# Mutating an antibody Fv against a HIT domain-containing protein

The starting design is an antibody Fv that sits on a largely loop-built surface of its target, a HIT domain-containing protein from Sar. The structures and binding effects described here all come from computation, and none has been measured.

Target sequence: MLGAGVRDTDPPTLFDKIISGEIPAAIVKQDDKMMAFKDINPAGPAHVLIIPKDRNGLTRLGKASVEHKEILGHLMVTAAEISNDKSLGFGDGARIVVNDGPDGGQEVMHLHVHVIGGRAMQWPPG

Starting design: VH: EVQLVESGGGLVQPGGSLRLSCAASGFTFEDDSMVWVRQAPGKGLEWVAFIGPDGELTYYADTMKGRFTISRDNSKNTLYLQMNSLRAEDTAVYYCTRRPLMGPPSTVWGQGTLVTVSS VL: DIQMTQSPSSLSASVGDRVTITCSASSSVFEIYWYQQKPGKSPKPWIYRTDNLESGVPSRFSGSGSGTDFTLTISSLQPEDFATYYCQHQDRHRWTFGQGTKVEIK

Predicted complex (target, then binder):
Amino acid sequence: MLGAGVRDTDPPTLFDKIISGEIPAAIVKQDDKMMAFKDINPAGPAHVLIIPKDRNGLTRLGKASVEHKEILGHLMVTAAEISNDKSLGFGDGARIVVNDGPDGGQEVMHLHVHVIGGRAMQWPPG
Amino acid sequence: EVQLVESGGGLVQPGGSLRLSCAASGFTFEDDSMVWVRQAPGKGLEWVAFIGPDGELTYYADTMKGRFTISRDNSKNTLYLQMNSLRAEDTAVYYCTRRPLMGPPSTVWGQGTLVTVSS
Amino acid sequence: DIQMTQSPSSLSASVGDRVTITCSASSSVFEIYWYQQKPGKSPKPWIYRTDNLESGVPSRFSGSGSGTDFTLTISSLQPEDFATYYCQHQDRHRWTFGQGTKVEIK
Repeated sequence: MLGAGVRDTDPPTLFDKIISGEIPAAIVKQDDKMMAFKDINPAGPAHVLIIPKDRNGLTRLGKASVEHKEILGHLMVTAAEISNDKSLGFGDGARIVVNDGPDGGQEVMHLHVHVIGGRAMQWPPG
Repeated sequence: EVQLVESGGGLVQPGGSLRLSCAASGFTFEDDSMVWVRQAPGKGLEWVAFIGPDGELTYYADTMKGRFTISRDNSKNTLYLQMNSLRAEDTAVYYCTRRPLMGPPSTVWGQGTLVTVSS
Repeated sequence: DIQMTQSPSSLSASVGDRVTITCSASSSVFEIYWYQQKPGKSPKPWIYRTDNLESGVPSRFSGSGSGTDFTLTISSLQPEDFATYYCQHQDRHRWTFGQGTKVEIK
């Protein structure tokens, strides 16, 4: 069934192992399309990663096209919900970051959105 | 058990080249970023280079940029450092270490391999 | 680029003494790491994320600090603690080490 539900042909990433439960993570929110969990190398008092459960060719943001509008919108709405969650250490805003490719410093080739907060963020960004 | 074993060090003349290897075992190599650090005799630790899990993302200390190339072969669980245009100040013990993206921070370094650059 | 400056560069102390090593960053950082190194040996991770002891590190060690100023403290120095200690910052990809602090027996 190559046409329907065709998986990304790139190798599984660390994040696929987190989605499957092979590697445990501190999950803060999830649904059928995304998972959000705490970064173990935080850049602030609060730092959450949001990933699509189905990578669907989104090894990086630069691979996005019009068919990804719905999942990308969902990830951004999730980032907004998280950035307002005082129980996670947010509530006074956050910096929302997508590292795209080498110049963006992307380490894992699975699209992920950083939500970083719990402190005043400096400008310019790094 | 997690192990990192460096090799490929030796005596080389200024201007020469050398390729270091770091053999990894006891963990899932392709899940981690990897780092080279060096230490000149009697001196402190100096970061050399970083490579991401898939080998695409690389960063170098300014003094090594253009002369050193970090790479990895995930099918062989091996990290490499190609060192070209070697100078006397590159004389050091070279260590590899892992930088996990999940789980506990790095808890192991290799034993090091000595590079001596001398005429 | 962030620079890490340790103080002192060396110190002499007796068994049982309280020892404090400082590490100052050239600009604010979120967290730092400490390493112990004995002569002829590779560095050992010692304290991670400012104040978390690595497995096997004795409880007489502690780390603290924030912003630009961080410390490693040994509450009661033991013979096996004579070593060089390095602080380190990671900005995720780039690592910067302090110059090291050598702790010697008096």

Numbering runs sequentially along each chain. Binder residues are labelled heavy or light; all others belong to the target.

The target's E107 is surrounded by heavy S33, F50, P53, L57, R99 and L101 and light R92 and H93. Heavy D31, L101 and M102 meet the helix bearing L14 and K17, while light F30 lies along the loop from P42 to P45. Each design is made from the best so far, called the parent, and compared with it.

## Heavy R99→Y

Heavy R99, in CDR-H3, forms a salt bridge with the target's E107. Of the parent and this variant, the parent is predicted to bind better. Tyrosine packs against N41 instead, which apparently does not repay the loss of a positive charge beside the glutamate.

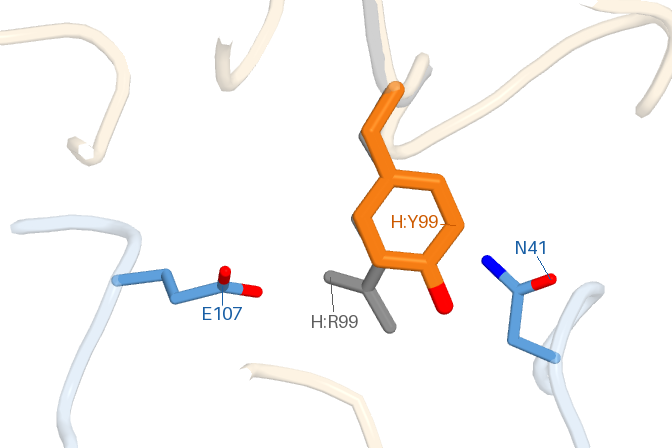
Heavy R99→Y near target N41 and E107, with the old side chain gray, the new one orange and target residues blue. In every panel, a dashed line is a polar contact in that particular model; some don't hold up in repeat predictions, and the text doesn't count them.

## Heavy D31→Q

Heavy D31, in CDR-H1, rests against the target's L14 and K17 and forms a salt bridge with the lysine. The glutamine variant is expected to be far looser than the parent. It touches L14 and I23 but loses K17, and E107 loses its contact with heavy L101 and its salt bridge with light R92. The charge pair may therefore help position the whole Fv.

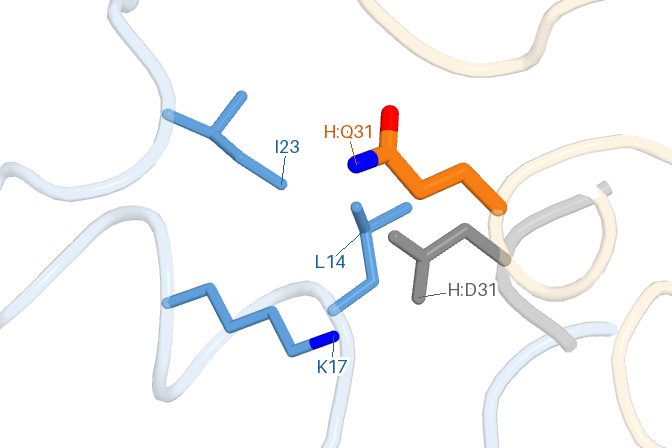
Heavy D31→Q with target L14, K17 and I23.

## Heavy L101→G and G103→R

In CDR-H3, heavy L101 lies against the target's L14 and E107, while heavy G103 only grazes I40. Modelled with the target, the double mutant appears a much weaker binder. Its placement is too uncertain to assign contacts. Losing the leucine's packing or crowding the loop with arginine could each be responsible.

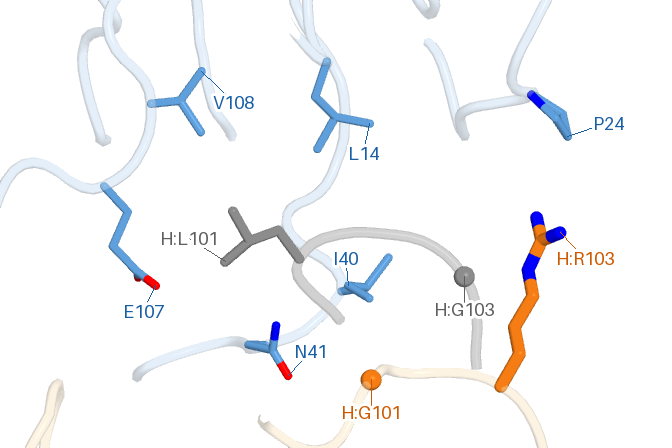
Heavy L101→G and G103→R, laid onto the parent's pose, with target L14, P24, I40, N41, E107 and V108.

## Light H93→K

Light H93, in CDR-L3, hydrogen-bonds to the backbone of the target's G105 and packs against G105 and E107. The lysine variant is predicted to bind worse. It keeps only the packing on G105, suggesting that a flexible, charged chain cannot replace a ring that presents a hydrogen-bonding group in a fixed orientation.

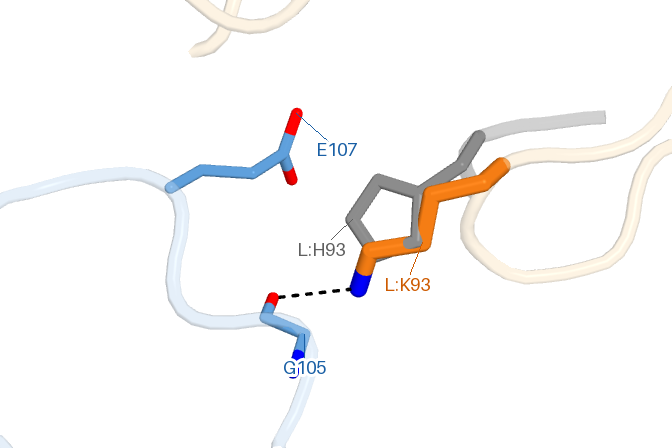
Light H93→K with target G105 and E107.

## Heavy S33→K

Heavy S33, in CDR-H1, hydrogen-bonds to the target's E107. Lysine here is computed to make a far poorer binder than the parent, and no reliable binding mode emerges. Although its charge complements the glutamate, it is probably too long for so enclosed a position.

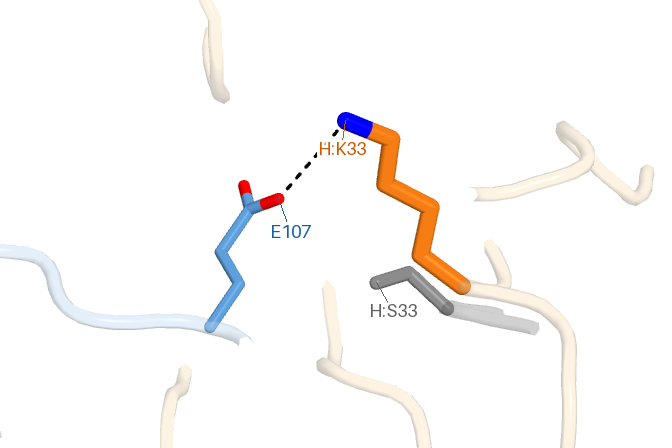
Heavy S33→K beside target E107.

## Heavy P53→K and light S28→T

Heavy P53, in CDR-H2, packs against the target's E107; light S28, in CDR-L1, has no stable contact. Between parent and double mutant, the prediction strongly favors the parent. The lysine only brushes E107 and V108, the threonine grazes Q122, and heavy M102 gains contact with F15. Losing the compact proline is a plausible cause, but the mutations are not tested separately.

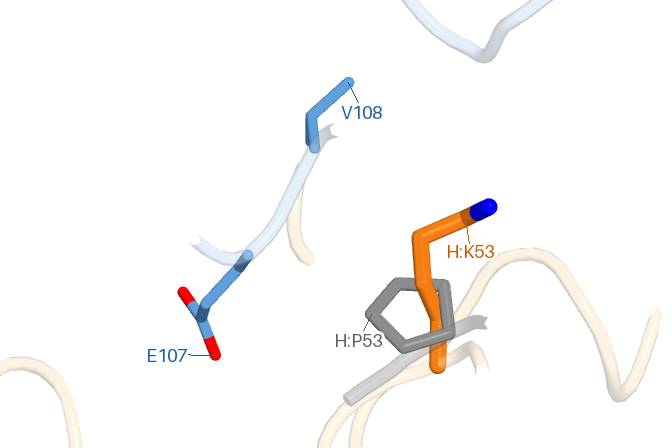
Heavy P53→K with target E107 and V108.

## Light H93→S

This design again replaces the histidine that contacts the target's G105 and E107. The predicted result is looser binding than the parent's. Serine makes no lasting contact, and heavy D31 stops packing against K17. With both a longer and a shorter replacement faring worse, histidine's particular shape and reach seem to matter.

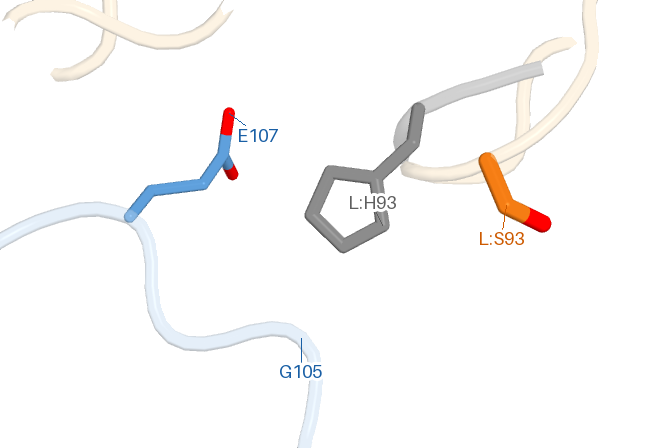
Light H93→S with target G105 and E107.

## Heavy Y59→R

Heavy Y59, in CDR-H2, only skims the target's P102 and G105. In the modelled complex, the arginine variant appears the stronger binder, and it becomes the parent. Arginine hydrogen-bonds to the backbone of P102, plausibly because its long side chain can bring a donor to the carbonyl. Elsewhere, light R49 gains packing on I40 and heavy L101 loses it on E107.

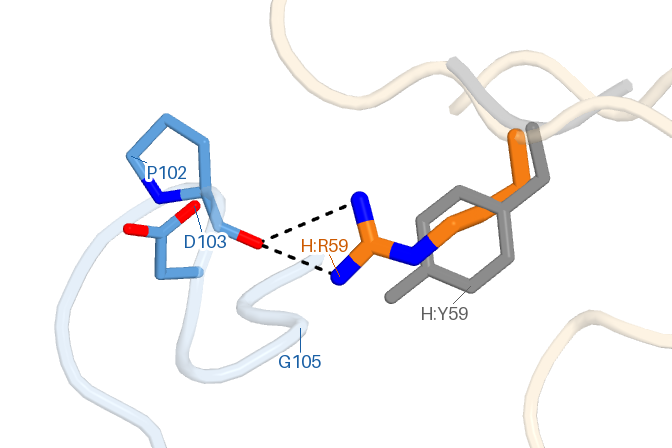
Heavy Y59→R with target P102, D103 and G105.

## Heavy F50→L

Heavy F50, in CDR-H2, packs against the target's E107. The leucine variant is expected to bind about equally well, and the parent is kept. Leucine scarcely reaches the glutamate, so the ring's contact seems to contribute little.

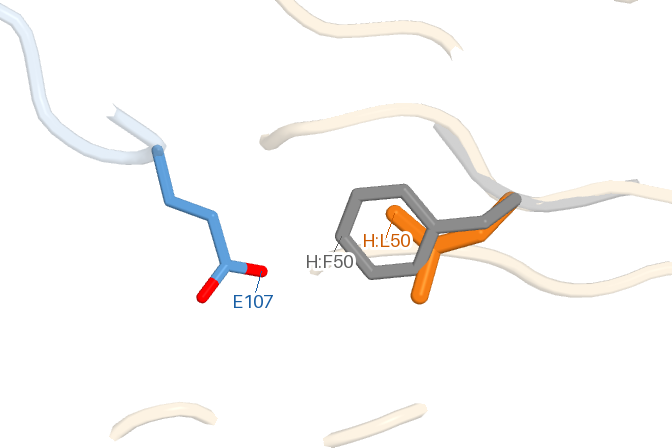
Heavy F50→L beside target E107.

## Light R49→S

Light R49, in CDR-L2, packs against the target's I40 and hydrogen-bonds to its backbone. With serine, computed binding is on par with the parent's, and the mutation is not retained. Serine makes no persistent contact, which suggests that the arginine's interactions bring little net benefit.

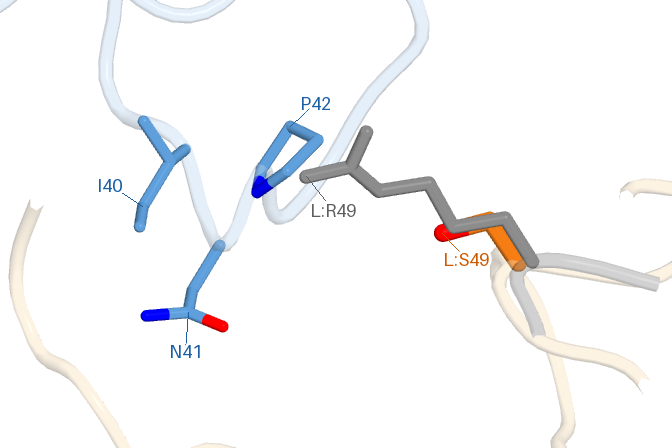
Light R49→S with target I40, N41 and P42.

## Light F30→M

Light F30, in CDR-L1, covers the target's P42, A43, G44 and P45. Neither parent nor variant is predicted to be the better binder, so phenylalanine stays. Methionine keeps A43 through P45, although the P42 contact and a backbone hydrogen bond from heavy P100 to N41 disappear. Either large hydrophobic side chain seems to suit this nonpolar loop.

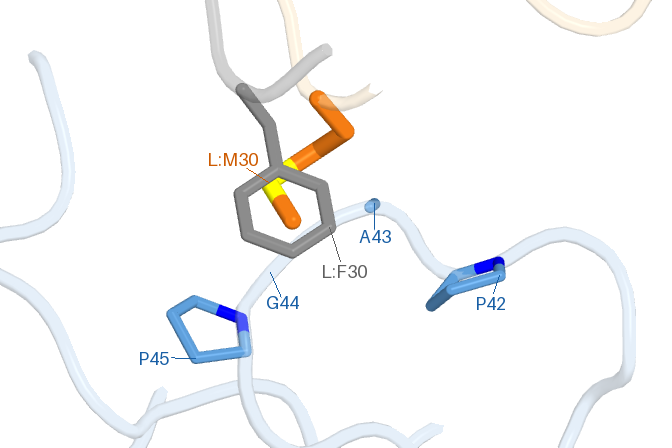
Light F30→M along target P42, A43, G44 and P45.

## Heavy R59→A

Heavy R59 supplies the hydrogen bond to the backbone of the target's P102. The alanine variant is expected to be far looser than the parent. Alanine has no stable target contact; light R49 also loses its packing on I40, while heavy L101 regains E107. Together with the tyrosine comparison, this suggests that the position rewards both reach and a well-placed donor.

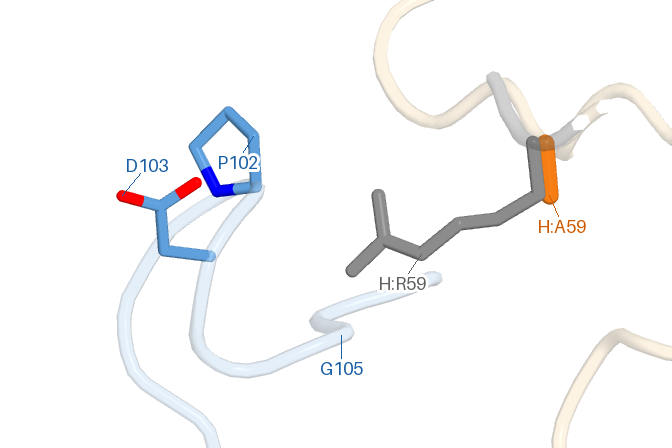
Heavy R59→A with target P102, D103 and G105.

## Light R49→Y

Light R49, with its packing and backbone hydrogen bond at the target's I40, now becomes tyrosine. The modelled variant seems no different as a binder, and the parent stands. Tyrosine keeps the hydrogen bond and packs on P42 instead. Since serine does as well with neither interaction, the position appears permissive.

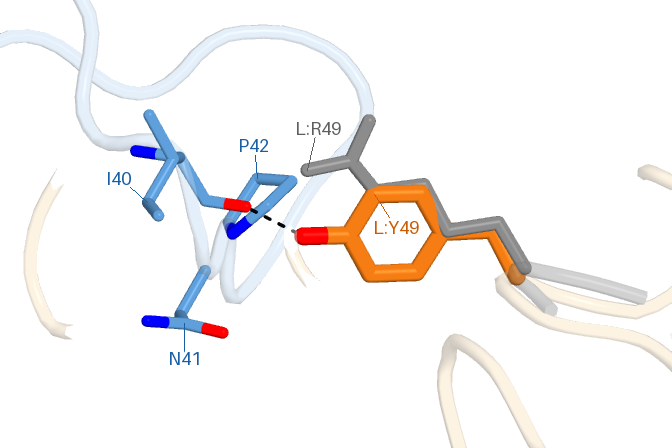
Light R49→Y with target I40, N41 and P42.

## Heavy T28→A

Heavy T28, in CDR-H1, makes only glancing contact with the target's K17. The alanine variant is predicted to bind about as well, leaving the parent unchanged. Its contact is equally faint, consistent with a position at the margin of the interface.

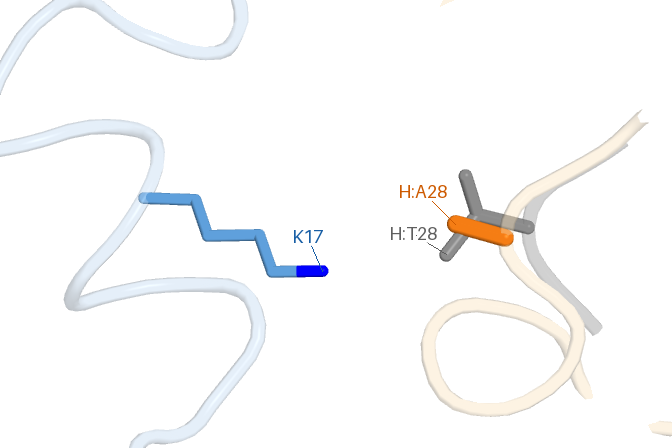
Heavy T28→A near target K17.

## Heavy M102→S

In the parent, heavy M102 in CDR-H3 packs against the target's L14, I18 and F37. Serine is expected to give a better binder, and this design becomes the parent. Only the L14 contact remains, so the contacts do not explain the gain. A smaller residue may let the loop settle with less strain.

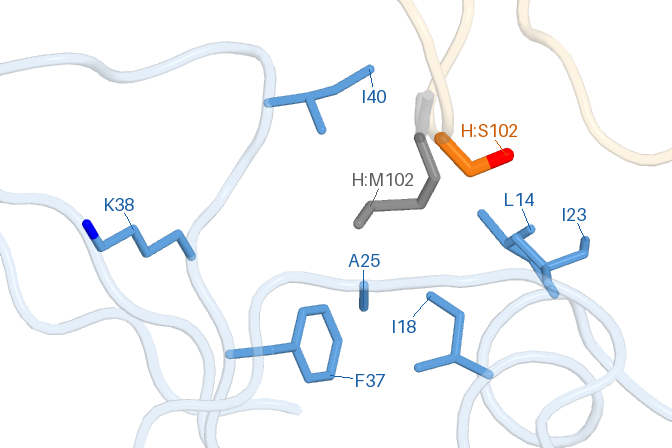
Heavy M102→S with target L14, I18, I23, A25, F37, K38 and I40.

## Light E31→V and R49→M

Light E31, in CDR-L1, grazes the target's P42, while light R49 now packs on I40 and P42 and hydrogen-bonds to the I40 backbone. Of the two designs, the double mutant is predicted to bind better, and both mutations carry forward. Valine makes no lasting contact, methionine packs on P42, and heavy L57 gains contact with Q106. Removing charges beside a nonpolar patch may help, but neither mutation can be credited alone.

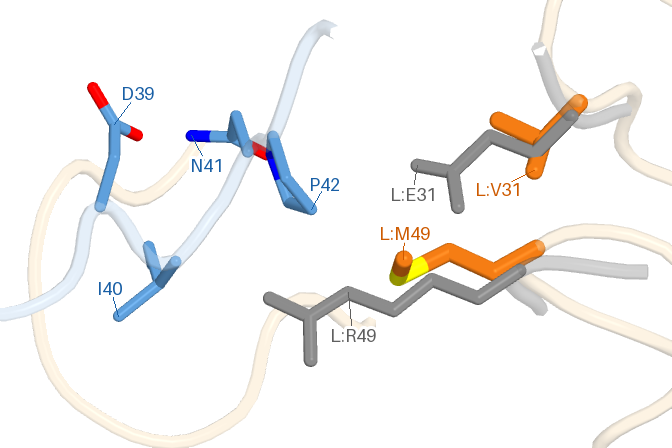
Light E31→V and R49→M with target D39, I40, N41 and P42.

## Heavy P53→L and L57→D

In CDR-H2, heavy P53 packs against the target's E107, and heavy L57 against P102, G105, Q106 and E107. The double mutant is computed to be far looser than the parent, and it cannot be placed on the target with confidence. Aspartate would replace hydrophobic packing with a negative charge near E107, and leucine may distort a loop shaped by proline. Their separate effects are unknown.

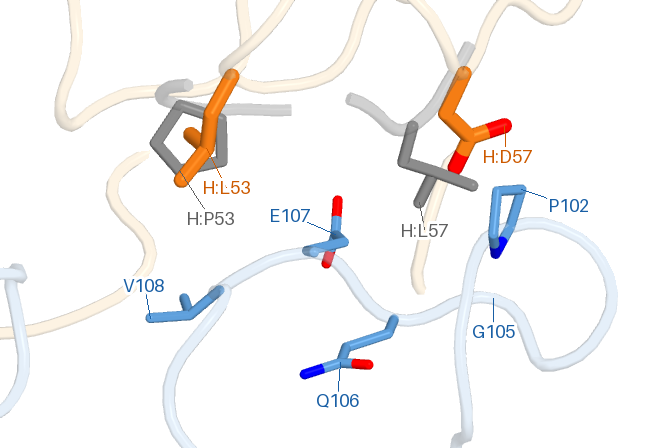
Heavy P53→L and L57→D with target P102, G105, Q106, E107 and V108.

## The final design and the target's preferences

The best design carries heavy Y59→R and M102→S with light E31→V and R49→M. It is predicted to bind far better than the start, and its interface is modelled with confidence.

Final design: VH: EVQLVESGGGLVQPGGSLRLSCAASGFTFEDDSMVWVRQAPGKGLEWVAFIGPDGELTRYADTMKGRFTISRDNSKNTLYLQMNSLRAEDTAVYYCTRRPLSGPPSTVWGQGTLVTVSS VL: DIQMTQSPSSLSASVGDRVTITCSASSSVFVIYWYQQKPGKSPKPWIYMTDNLESGVPSRFSGSGSGTDFTLTISSLQPEDFATYYCQHQDRHRWTFGQGTKVEIK

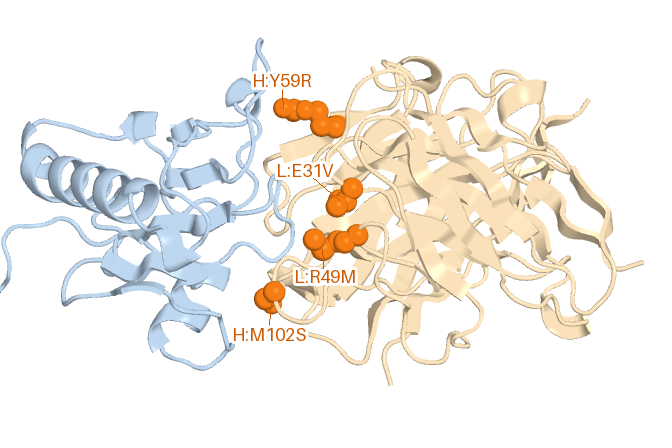
The final complex, with the target pale blue, the binder pale orange and side chains that differ from the start as orange spheres.

The predictions favor an interface centred on the target's E107, with salt bridges from heavy R99 and light R92, a small hydrogen-bonding residue at heavy 33 and histidine at light 93. On either side, they favor an acid at heavy 31 facing K17 and arginine at heavy 59 reaching the P102 backbone. Heavy P53, L57 and L101 provide packing that seems worth keeping, although each is changed only alongside another mutation.

Serine is preferred to methionine at heavy 102. Along the target's P42 to P45 loop, phenylalanine or methionine serves at light 30, and the uncharged pair of light V31 and M49 is favored. Heavy 28, heavy 50 and light 49 tolerate the single substitutions tried.

The predictions argue against removing the charge at heavy 31 or 99 and against shortening heavy 59. They also argue against adding lysine merely because E107 is nearby: every design that does so is predicted to bind worse, which suggests that charge helps only where the side chain fits.